# Antibody Fv edits against the Ig-like domain of endoglucanase C

## Starting design

The starting design is a 227-residue antibody Fv set against the Ig-like domain of endoglucanase C from Cellulomonas fimi. All structures and binding effects described here are computed, and none is measured.

Target sequence: TAPVVTRQPVDATVALGADATFTAEASGVPAPTVRWQVRAGRGWKDVAGATGTTLTVRATARTDGTRYRAVFTNAAGSVESAVVRLTVE

Starting design: VH: EVQLVESGGGLVQPGGSLRLSCAASGFTYNRYFIHWVRQSPGKGLEWVARIATRGTVSRYADSVKGRFTISADTSKNTAYLQMNSLRAEDTAIYYCSRSTPGPPLYLDYWGQGTLVTVSS VL: DIQMTQSPILLSASVGDRVTITCRASQDILNYVAWYQQRTNGSPRLLIYSANNLASGVPSRFSGSRSGTDFTLTISSLQPEDIADYYCQQDYYGLITFGAGTKVEIK

Backbone model:
Amino acid sequence: TAPVVTRQPVDATVALGADATFTAEASGVPAPTVRWQVRAGRGWKDVAGATGTTLTVRATARTDGTRYRAVFTNAAGSVESAVVRLTVE
Amino acid sequence: EVQLVESGGGLVQPGGSLRLSCAASGFTYNRYFIHWVRQSPGKGLEWVARIATRGTVSRYADSVKGRFTISADTSKNTAYLQMNSLRAEDTAIYYCSRSTPGPPLYLDYWGQGTLVTVSS
Amino acid sequence: DIQMTQSPILLSASVGDRVTITCRASQDILNYVAWYQQRTNGSPRLLIYSANNLASGVPSRFSGSRSGTDFTLTISSLQPEDIADYYCQQDYYGLITFGAGTKVEIK
């Protein structure tokens, strides 16, 4: 069966220098793989090495305002999570 | 009641400096962002800068980067906009406003504004 | 670097008319739009946040909507006190830009 998102990530607001975490889960048969993407211009770019259900991002001035999503894929299809934003306070 | 009161506007020559203040009251200061938004006479709104009131992160519009510095003194519930290397196009009413960290950022309370005039 | 193209620049309507102001975003920004009213000699006032949520104390004749990258502020029945300038605003990446504004006047 095609992937269906079962846990959506939520926006994160964290202190400068702390780690923000985003978690997403999906059902599907075969069990889907996950990759995380960051918004880049008008498109999306894969976050290198981010293939688990949890993405960790360090809160810096550079990462403030960045947006992420998870993409779950199996042989039956793909599905995207909600888009979330990291806010540094 | 939530209040934001701007002060420090005035007449300044091109190349000069000016420091604006935004005194806040009626809310838990360290849980908000403070923004500066300016408006040239008879024209539209332009966002200038924001700061997390805990003083950790600030962001600026490209038009003011390198010339303006936003800061906050949480002990006084006051934000500041230090404006250097002022130009004629910086002439505007400067409003102070607030938002939660969001997302989203929307400006739910605004001050009355303070006029900055950059002229010879 | 997200642009909000607001139209019309000037809108003349009669009391009781349905009034529509549009902002188009230069890219997908989800529902990250707010709308503001500014009366002559006044400070801006929040009307709508998150594209379609009415801010506290704002009359129910105001509403917001989104279709893709097009965002609309609607006044269902224009009143004399609605004479003002109106601005849309986006904050998709945590940096704010405004539309150029719409002046609303009564015929």

Numbering is sequential along each chain. Binder residues are marked VH or VL, and unmarked residues belong to the target.

In CDR-H2, VH Arg50 and VH Arg59 form salt bridges with Asp64, while VH Ala52, VH Thr56 and VH Val57 cover Leu16, Val88 and Glu89. VH Phe33 rests on Thr87, and VH Pro103 on Asp11 and Arg85. The light chain faces an arginine-rich surface: VL Asp91 pairs with Arg85, and VL Tyr32, VL Tyr92 and VL Tyr93 gather around Arg67.

## Round 1: VH R50H/L105F

The paired edit VH R50H/L105F is predicted to be deleterious. Histidine is shorter than arginine and mostly uncharged, so it probably cannot keep the CDR-H2 salt bridge to Asp64. Phenylalanine adds bulk in CDR-H3, where VH Leu105 only grazes Arg85. No reliable pose emerges, and the two effects cannot be separated.

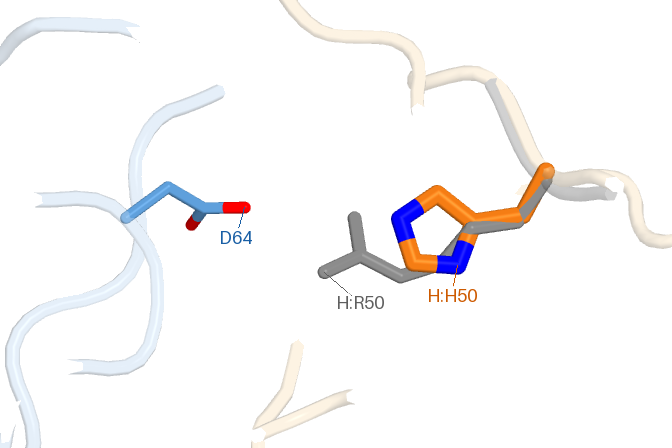
VH R50H is overlaid on the earlier pose near Asp64, with the old side chain gray, the new one orange and target residues blue. Here and below, any dashes link polar atoms that lie close in one sampled model; the text counts only contacts that most of the models share.

## Round 2: VL Y32W

With VL Y32W, the modelled interface deteriorates. VL Tyr32, in CDR-L1, lies against Arg67 and hydrogen-bonds to it. Tryptophan is larger and lacks the hydroxyl, either of which could matter, but the variant's placement is too uncertain to tell.

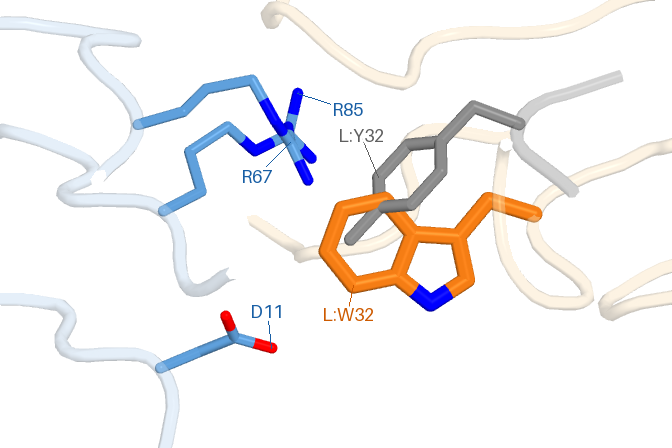
VL Y32W is shown with Asp11, Arg67 and Arg85.

## Round 3: VL Y93H

VL Y93H is expected to hurt. In CDR-L3, VL Tyr93 packs against Arg39 and Arg67 and hydrogen-bonds to the Gly41 backbone. The variant has no dependable pose; plausibly, a smaller, more polar ring covers the arginines less well.

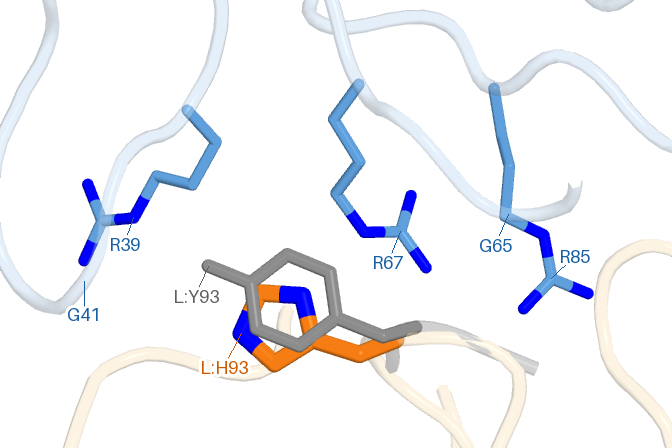
VL Y93H is shown with Arg39, Gly41, Arg67 and Arg85.

## Round 4: VL Y92F

The modelled interface improves with VL Y92F, which becomes the best design so far. This CDR-L3 residue keeps its backbone hydrogen bonds to Arg67 and Arg85, and its ring now packs on Arg39 as well as Arg67. VL Gln27 also gains a hydrogen bond to Arg39. Removing the hydroxyl may let the ring settle closer to that arginine.

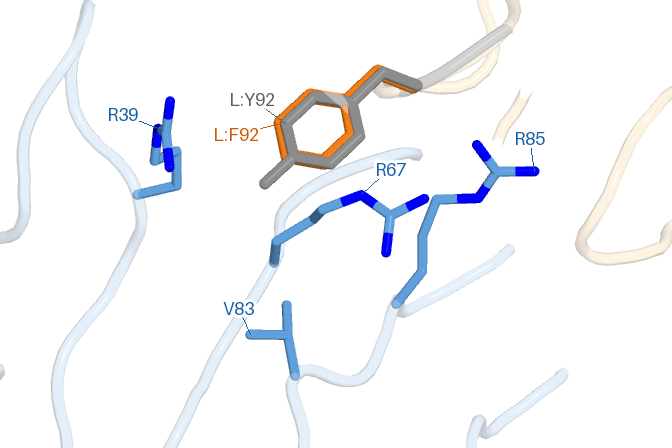
VL Y92F is shown with Arg39, Arg67, Val83 and Arg85.

## Round 5: VH A52G and VL Y32R

Together, VH A52G and VL Y32R are predicted to be strongly deleterious. Glycine removes the methyl group that meets Glu89. Arginine brings a positive charge to where VL Tyr32 now lies against both Arg67 and Arg85. Repulsion is a reasonable suspicion, but the pose is unresolved and neither edit is tested alone.

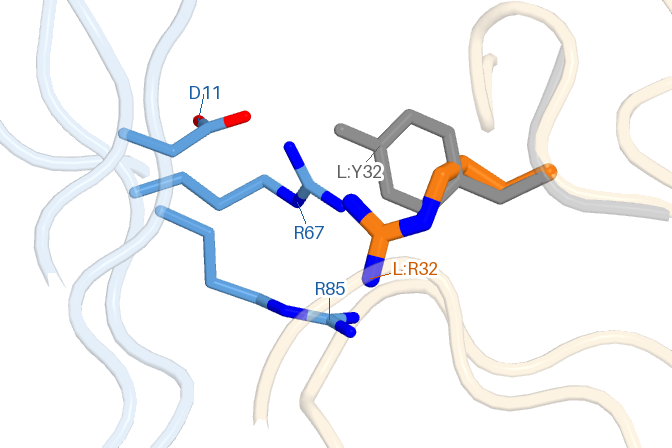
VL Y32R is overlaid on the earlier pose beside Asp11, Arg67 and Arg85.

## Round 6: VH L105P

VH L105P is expected to hurt badly. The leucine's marginal contact with Arg85 does not explain so large an effect. Proline restricts the backbone and may distort CDR-H3, although the model gives no trustworthy pose to check.

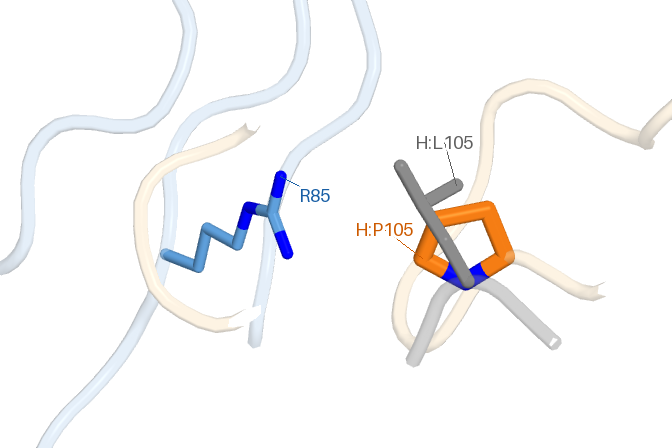
VH L105P is shown with Arg85.

## Round 7: VH R50K

Under VH R50K, the modelled interface deteriorates sharply, and the Fv cannot be placed with confidence. Lysine keeps the charge but lacks the reach and the flat, multiply hydrogen-bonding guanidinium group of arginine. The salt bridge to Asp64 therefore seems to need more than a positive charge.

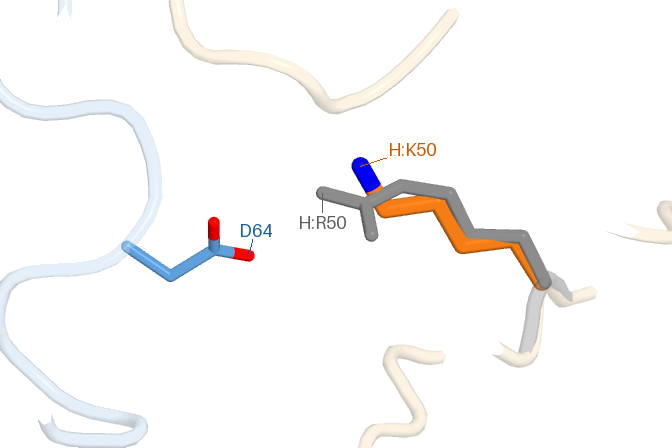
VH R50K is overlaid on the earlier pose near Asp64.

## Round 8: VH P104W

VH P104W is predicted to be highly deleterious. VH Pro104 only brushes Arg85, so lost contact explains little, and the variant's pose is uncertain. A bulky indole in place of a rigid proline may reshape CDR-H3 and displace the adjacent VH Pro103.

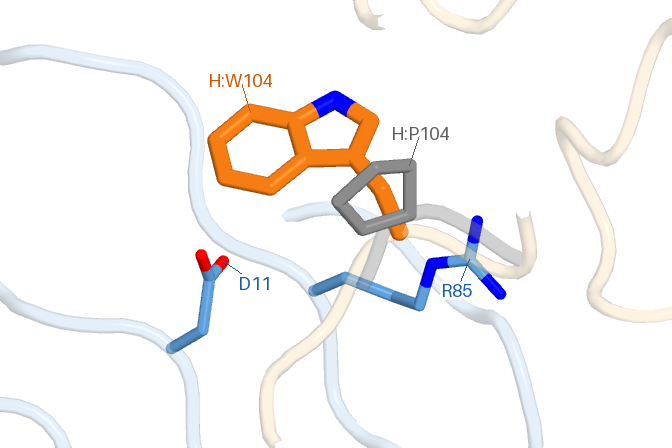
VH P104W is shown with Asp11 and Arg85.

## Round 9: VL L30Y/Y32S

VL L30Y/Y32S is predicted to be strongly beneficial and is carried forward. In CDR-L1, VL Leu30 packs on Val83, whereas the new tyrosine reaches Trp44 as well. VL Ser32 gives up the old ring's packing on Arg67 and Arg85 but still hydrogen-bonds to Arg67.

The gain comes despite the loss of the VL Tyr93 hydrogen bond to Gly41 and of a contact between VH Phe33 and Glu89. Aromatic bulk may be better placed at VL position 30 than at 32, but the credit belongs to the pair.

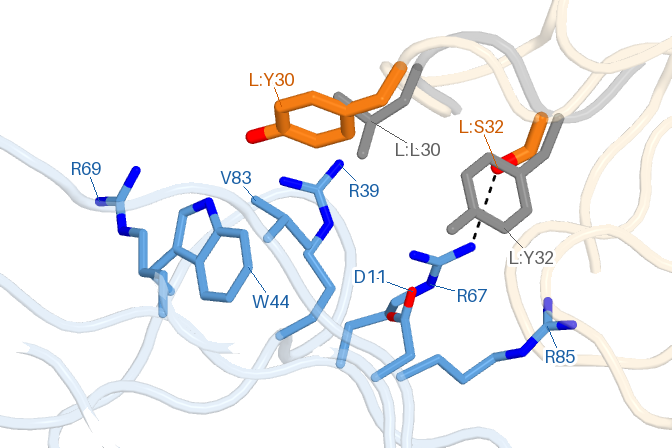
VL L30Y/Y32S is shown with Arg39, Trp44, Arg67, Val83 and Arg85.

## Round 10: VL S32W

The modelled interface deteriorates severely with VL S32W. The serine hydroxyl that bonds to Arg67 is removed, and no credible pose remains. As in round 2, tryptophan may be too large here, or a poor hydrogen-bond partner for an arginine.

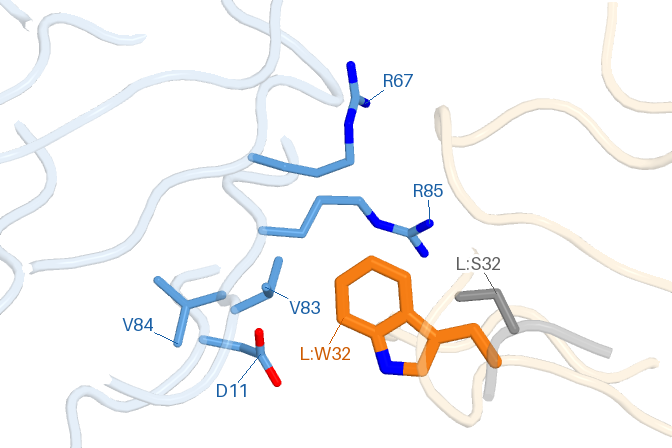
VL S32W is shown with Asp11, Arg67, Val83 and Arg85.

## Round 11: VL Y93R

VL Y93R is expected to hurt greatly. The Fv adopts a different pose, in which the new arginine is away from Arg39 and Arg67 and only skims Val10, Asp11 and Thr13. Losing the ring and placing a positive charge between two arginines probably both disfavor the original site.

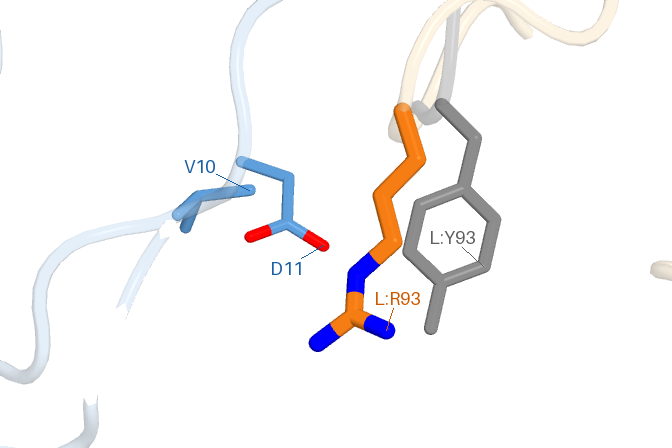
VL Y93R is shown near Val10 and Asp11, with the previous binder overlaid on the new pose.

## Round 12: VL Y93N

VL Y93N is also predicted to be strongly deleterious. Asparagine loses the packing on Arg39 and Arg67 and makes only faint contact with Gly65. VL Phe92 loses its backbone hydrogen bond to Arg85, and a new contact between VL Gln27 and Arg42 does not compensate. Since asparagine is neutral, loss of the ring appears costly even without repulsion.

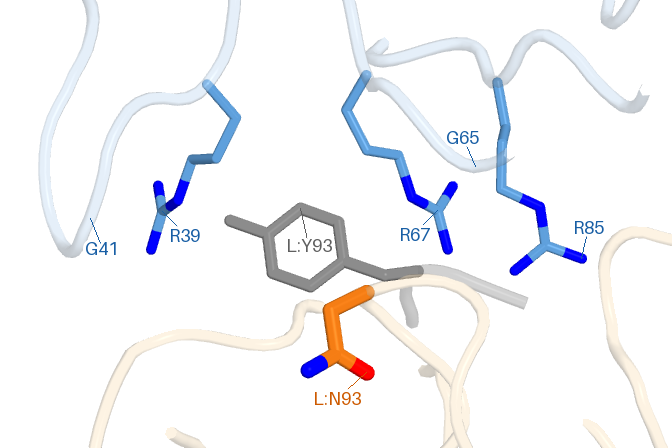
VL Y93N is shown with Arg39, Gly65, Arg67 and Arg85.

## Round 13: VL F92I

With VL F92I, the modelled interface deteriorates markedly and the pose becomes unreliable. Isoleucine is hydrophobic but has no flat aromatic face to lay against Arg39 and Arg67. Its branching near the backbone might also disturb the hydrogen bonds to Arg67 and Arg85.

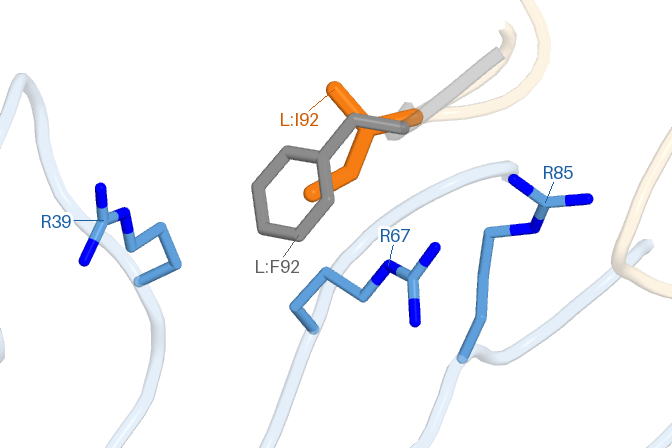
VL F92I is overlaid on the earlier pose beside Arg39, Arg67 and Arg85.

## Round 14: VL F92Y

Restoring the starting residue through VL F92Y is expected to hurt badly. A single hydroxyl is added to the ring that packs on Arg39 and Arg67, yet no firm pose results. This agrees with round 4 and suggests that the ring's tip sits in a tight space, though the contacts do not explain the size of the loss.

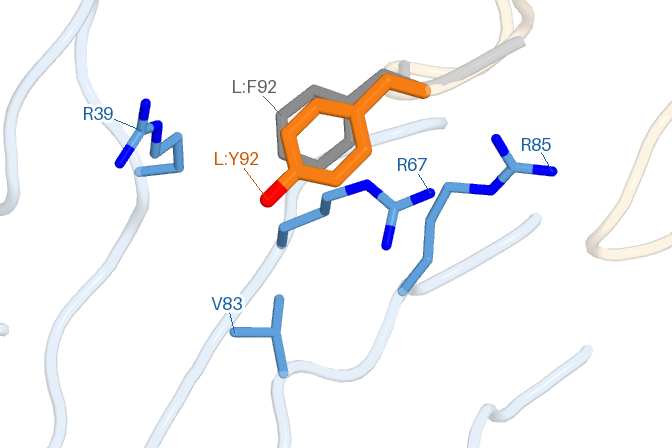
VL F92Y is shown with Arg39, Arg67, Val83 and Arg85.

## Round 15: VL Y30K/Y93R

VL Y30K/Y93R is predicted to be highly deleterious, with no dependable placement. It removes the rings that cover Trp44, Val83, Arg39 and Arg67 and adds positive charge opposite a basic surface. VL Y93R alone already carries a large penalty, so the lysine's share is unknown.

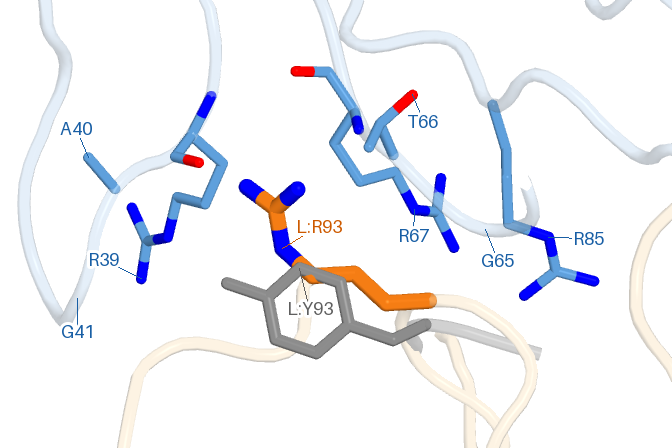
VL Y93R is overlaid on the earlier pose near Arg39, Gly41, Arg67 and Arg85.

## Round 16: VH P103L and VL Y93E

Combining VH P103L with VL Y93E makes the modelled interface deteriorate steeply. Leucine replaces the rigid proline that rests on Asp11 and Arg85. Glutamate could in principle pair with Arg39 or Arg67, but it sacrifices the aromatic packing. The pose is undetermined, and the loss cannot be assigned to either edit.

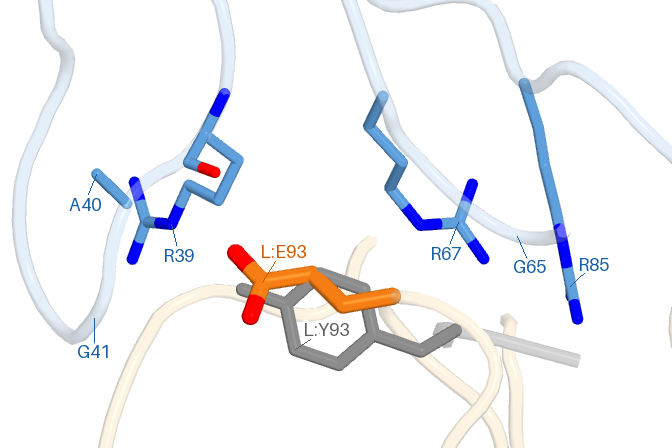
VL Y93E is shown with Arg39, Gly41, Arg67 and Arg85.

## Round 17: VL G94Q

VL G94Q is expected to hurt severely. VL Gly94 hardly contacts Arg85, and the variant's pose is unclear, so the contacts give no explanation. CDR-L3 may need glycine's backbone freedom, or may lack room for a side chain.

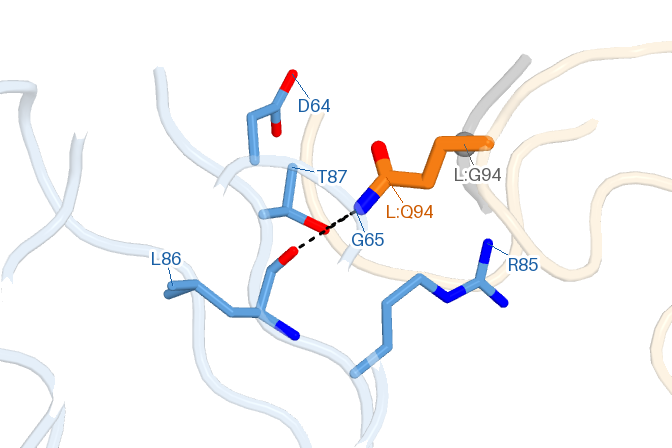
VL G94Q is shown with Asp64, Gly65, Arg85 and Thr87.

## Round 18: VH V57F

The modelled interface improves with VH V57F, and the edit is kept. In the best design so far, VH Val57 of CDR-H2 packs on Val88 and Glu89. Phenylalanine retains those contacts and extends to Leu16, Ala61 and Asp64, probably filling a partly hydrophobic patch that valine cannot span.

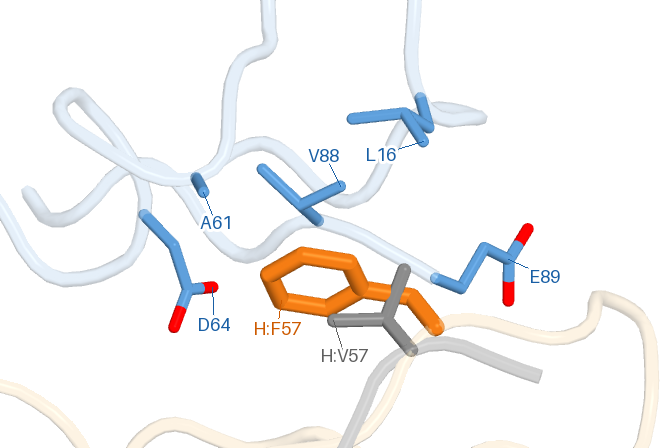
VH V57F is shown with Leu16, Ala61, Asp64, Val88 and Glu89.

## Final design

The best design overall carries VH V57F and VL L30Y/Y32S/Y92F. Its interface is confidently modelled and is predicted to be far better than the starting one.

Final design: VH: EVQLVESGGGLVQPGGSLRLSCAASGFTYNRYFIHWVRQSPGKGLEWVARIATRGTFSRYADSVKGRFTISADTSKNTAYLQMNSLRAEDTAIYYCSRSTPGPPLYLDYWGQGTLVTVSS VL: DIQMTQSPILLSASVGDRVTITCRASQDIYNSVAWYQQRTNGSPRLLIYSANNLASGVPSRFSGSRSGTDFTLTISSLQPEDIADYYCQQDFYGLITFGAGTKVEIK

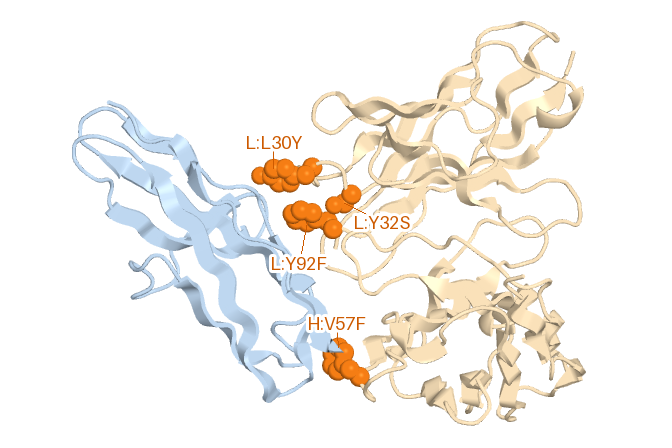
The final complex is shown with the target pale blue, the binder pale orange and the side chains that differ from the start as orange spheres.

## What the target wants from a binder

On the basic surface formed by Arg39, Arg67 and Arg85, the predictions favor aromatic packing supported by hydrogen bonds. VL position 92 prefers phenylalanine to tyrosine or isoleucine, and VL position 93 prefers tyrosine to histidine, asparagine or arginine. VL Tyr30, over Trp44 and Val83, is favored in combination with the small, hydroxyl-bearing VL Ser32. VL Asp91 supplies a salt bridge to Arg85, although it is never varied.

On the heavy-chain side, the predictions favor arginine at VH position 50 for Asp64, alongside the unvaried VH Arg59, and a large aromatic ring at VH position 57 across Leu16, Ala61 and Val88.

They disfavor tryptophan at VL position 32 and added positive charge facing the target's arginines. They also argue for keeping VH Pro104, VH Leu105 and VL Gly94, which make little contact themselves but may hold the loops in shape.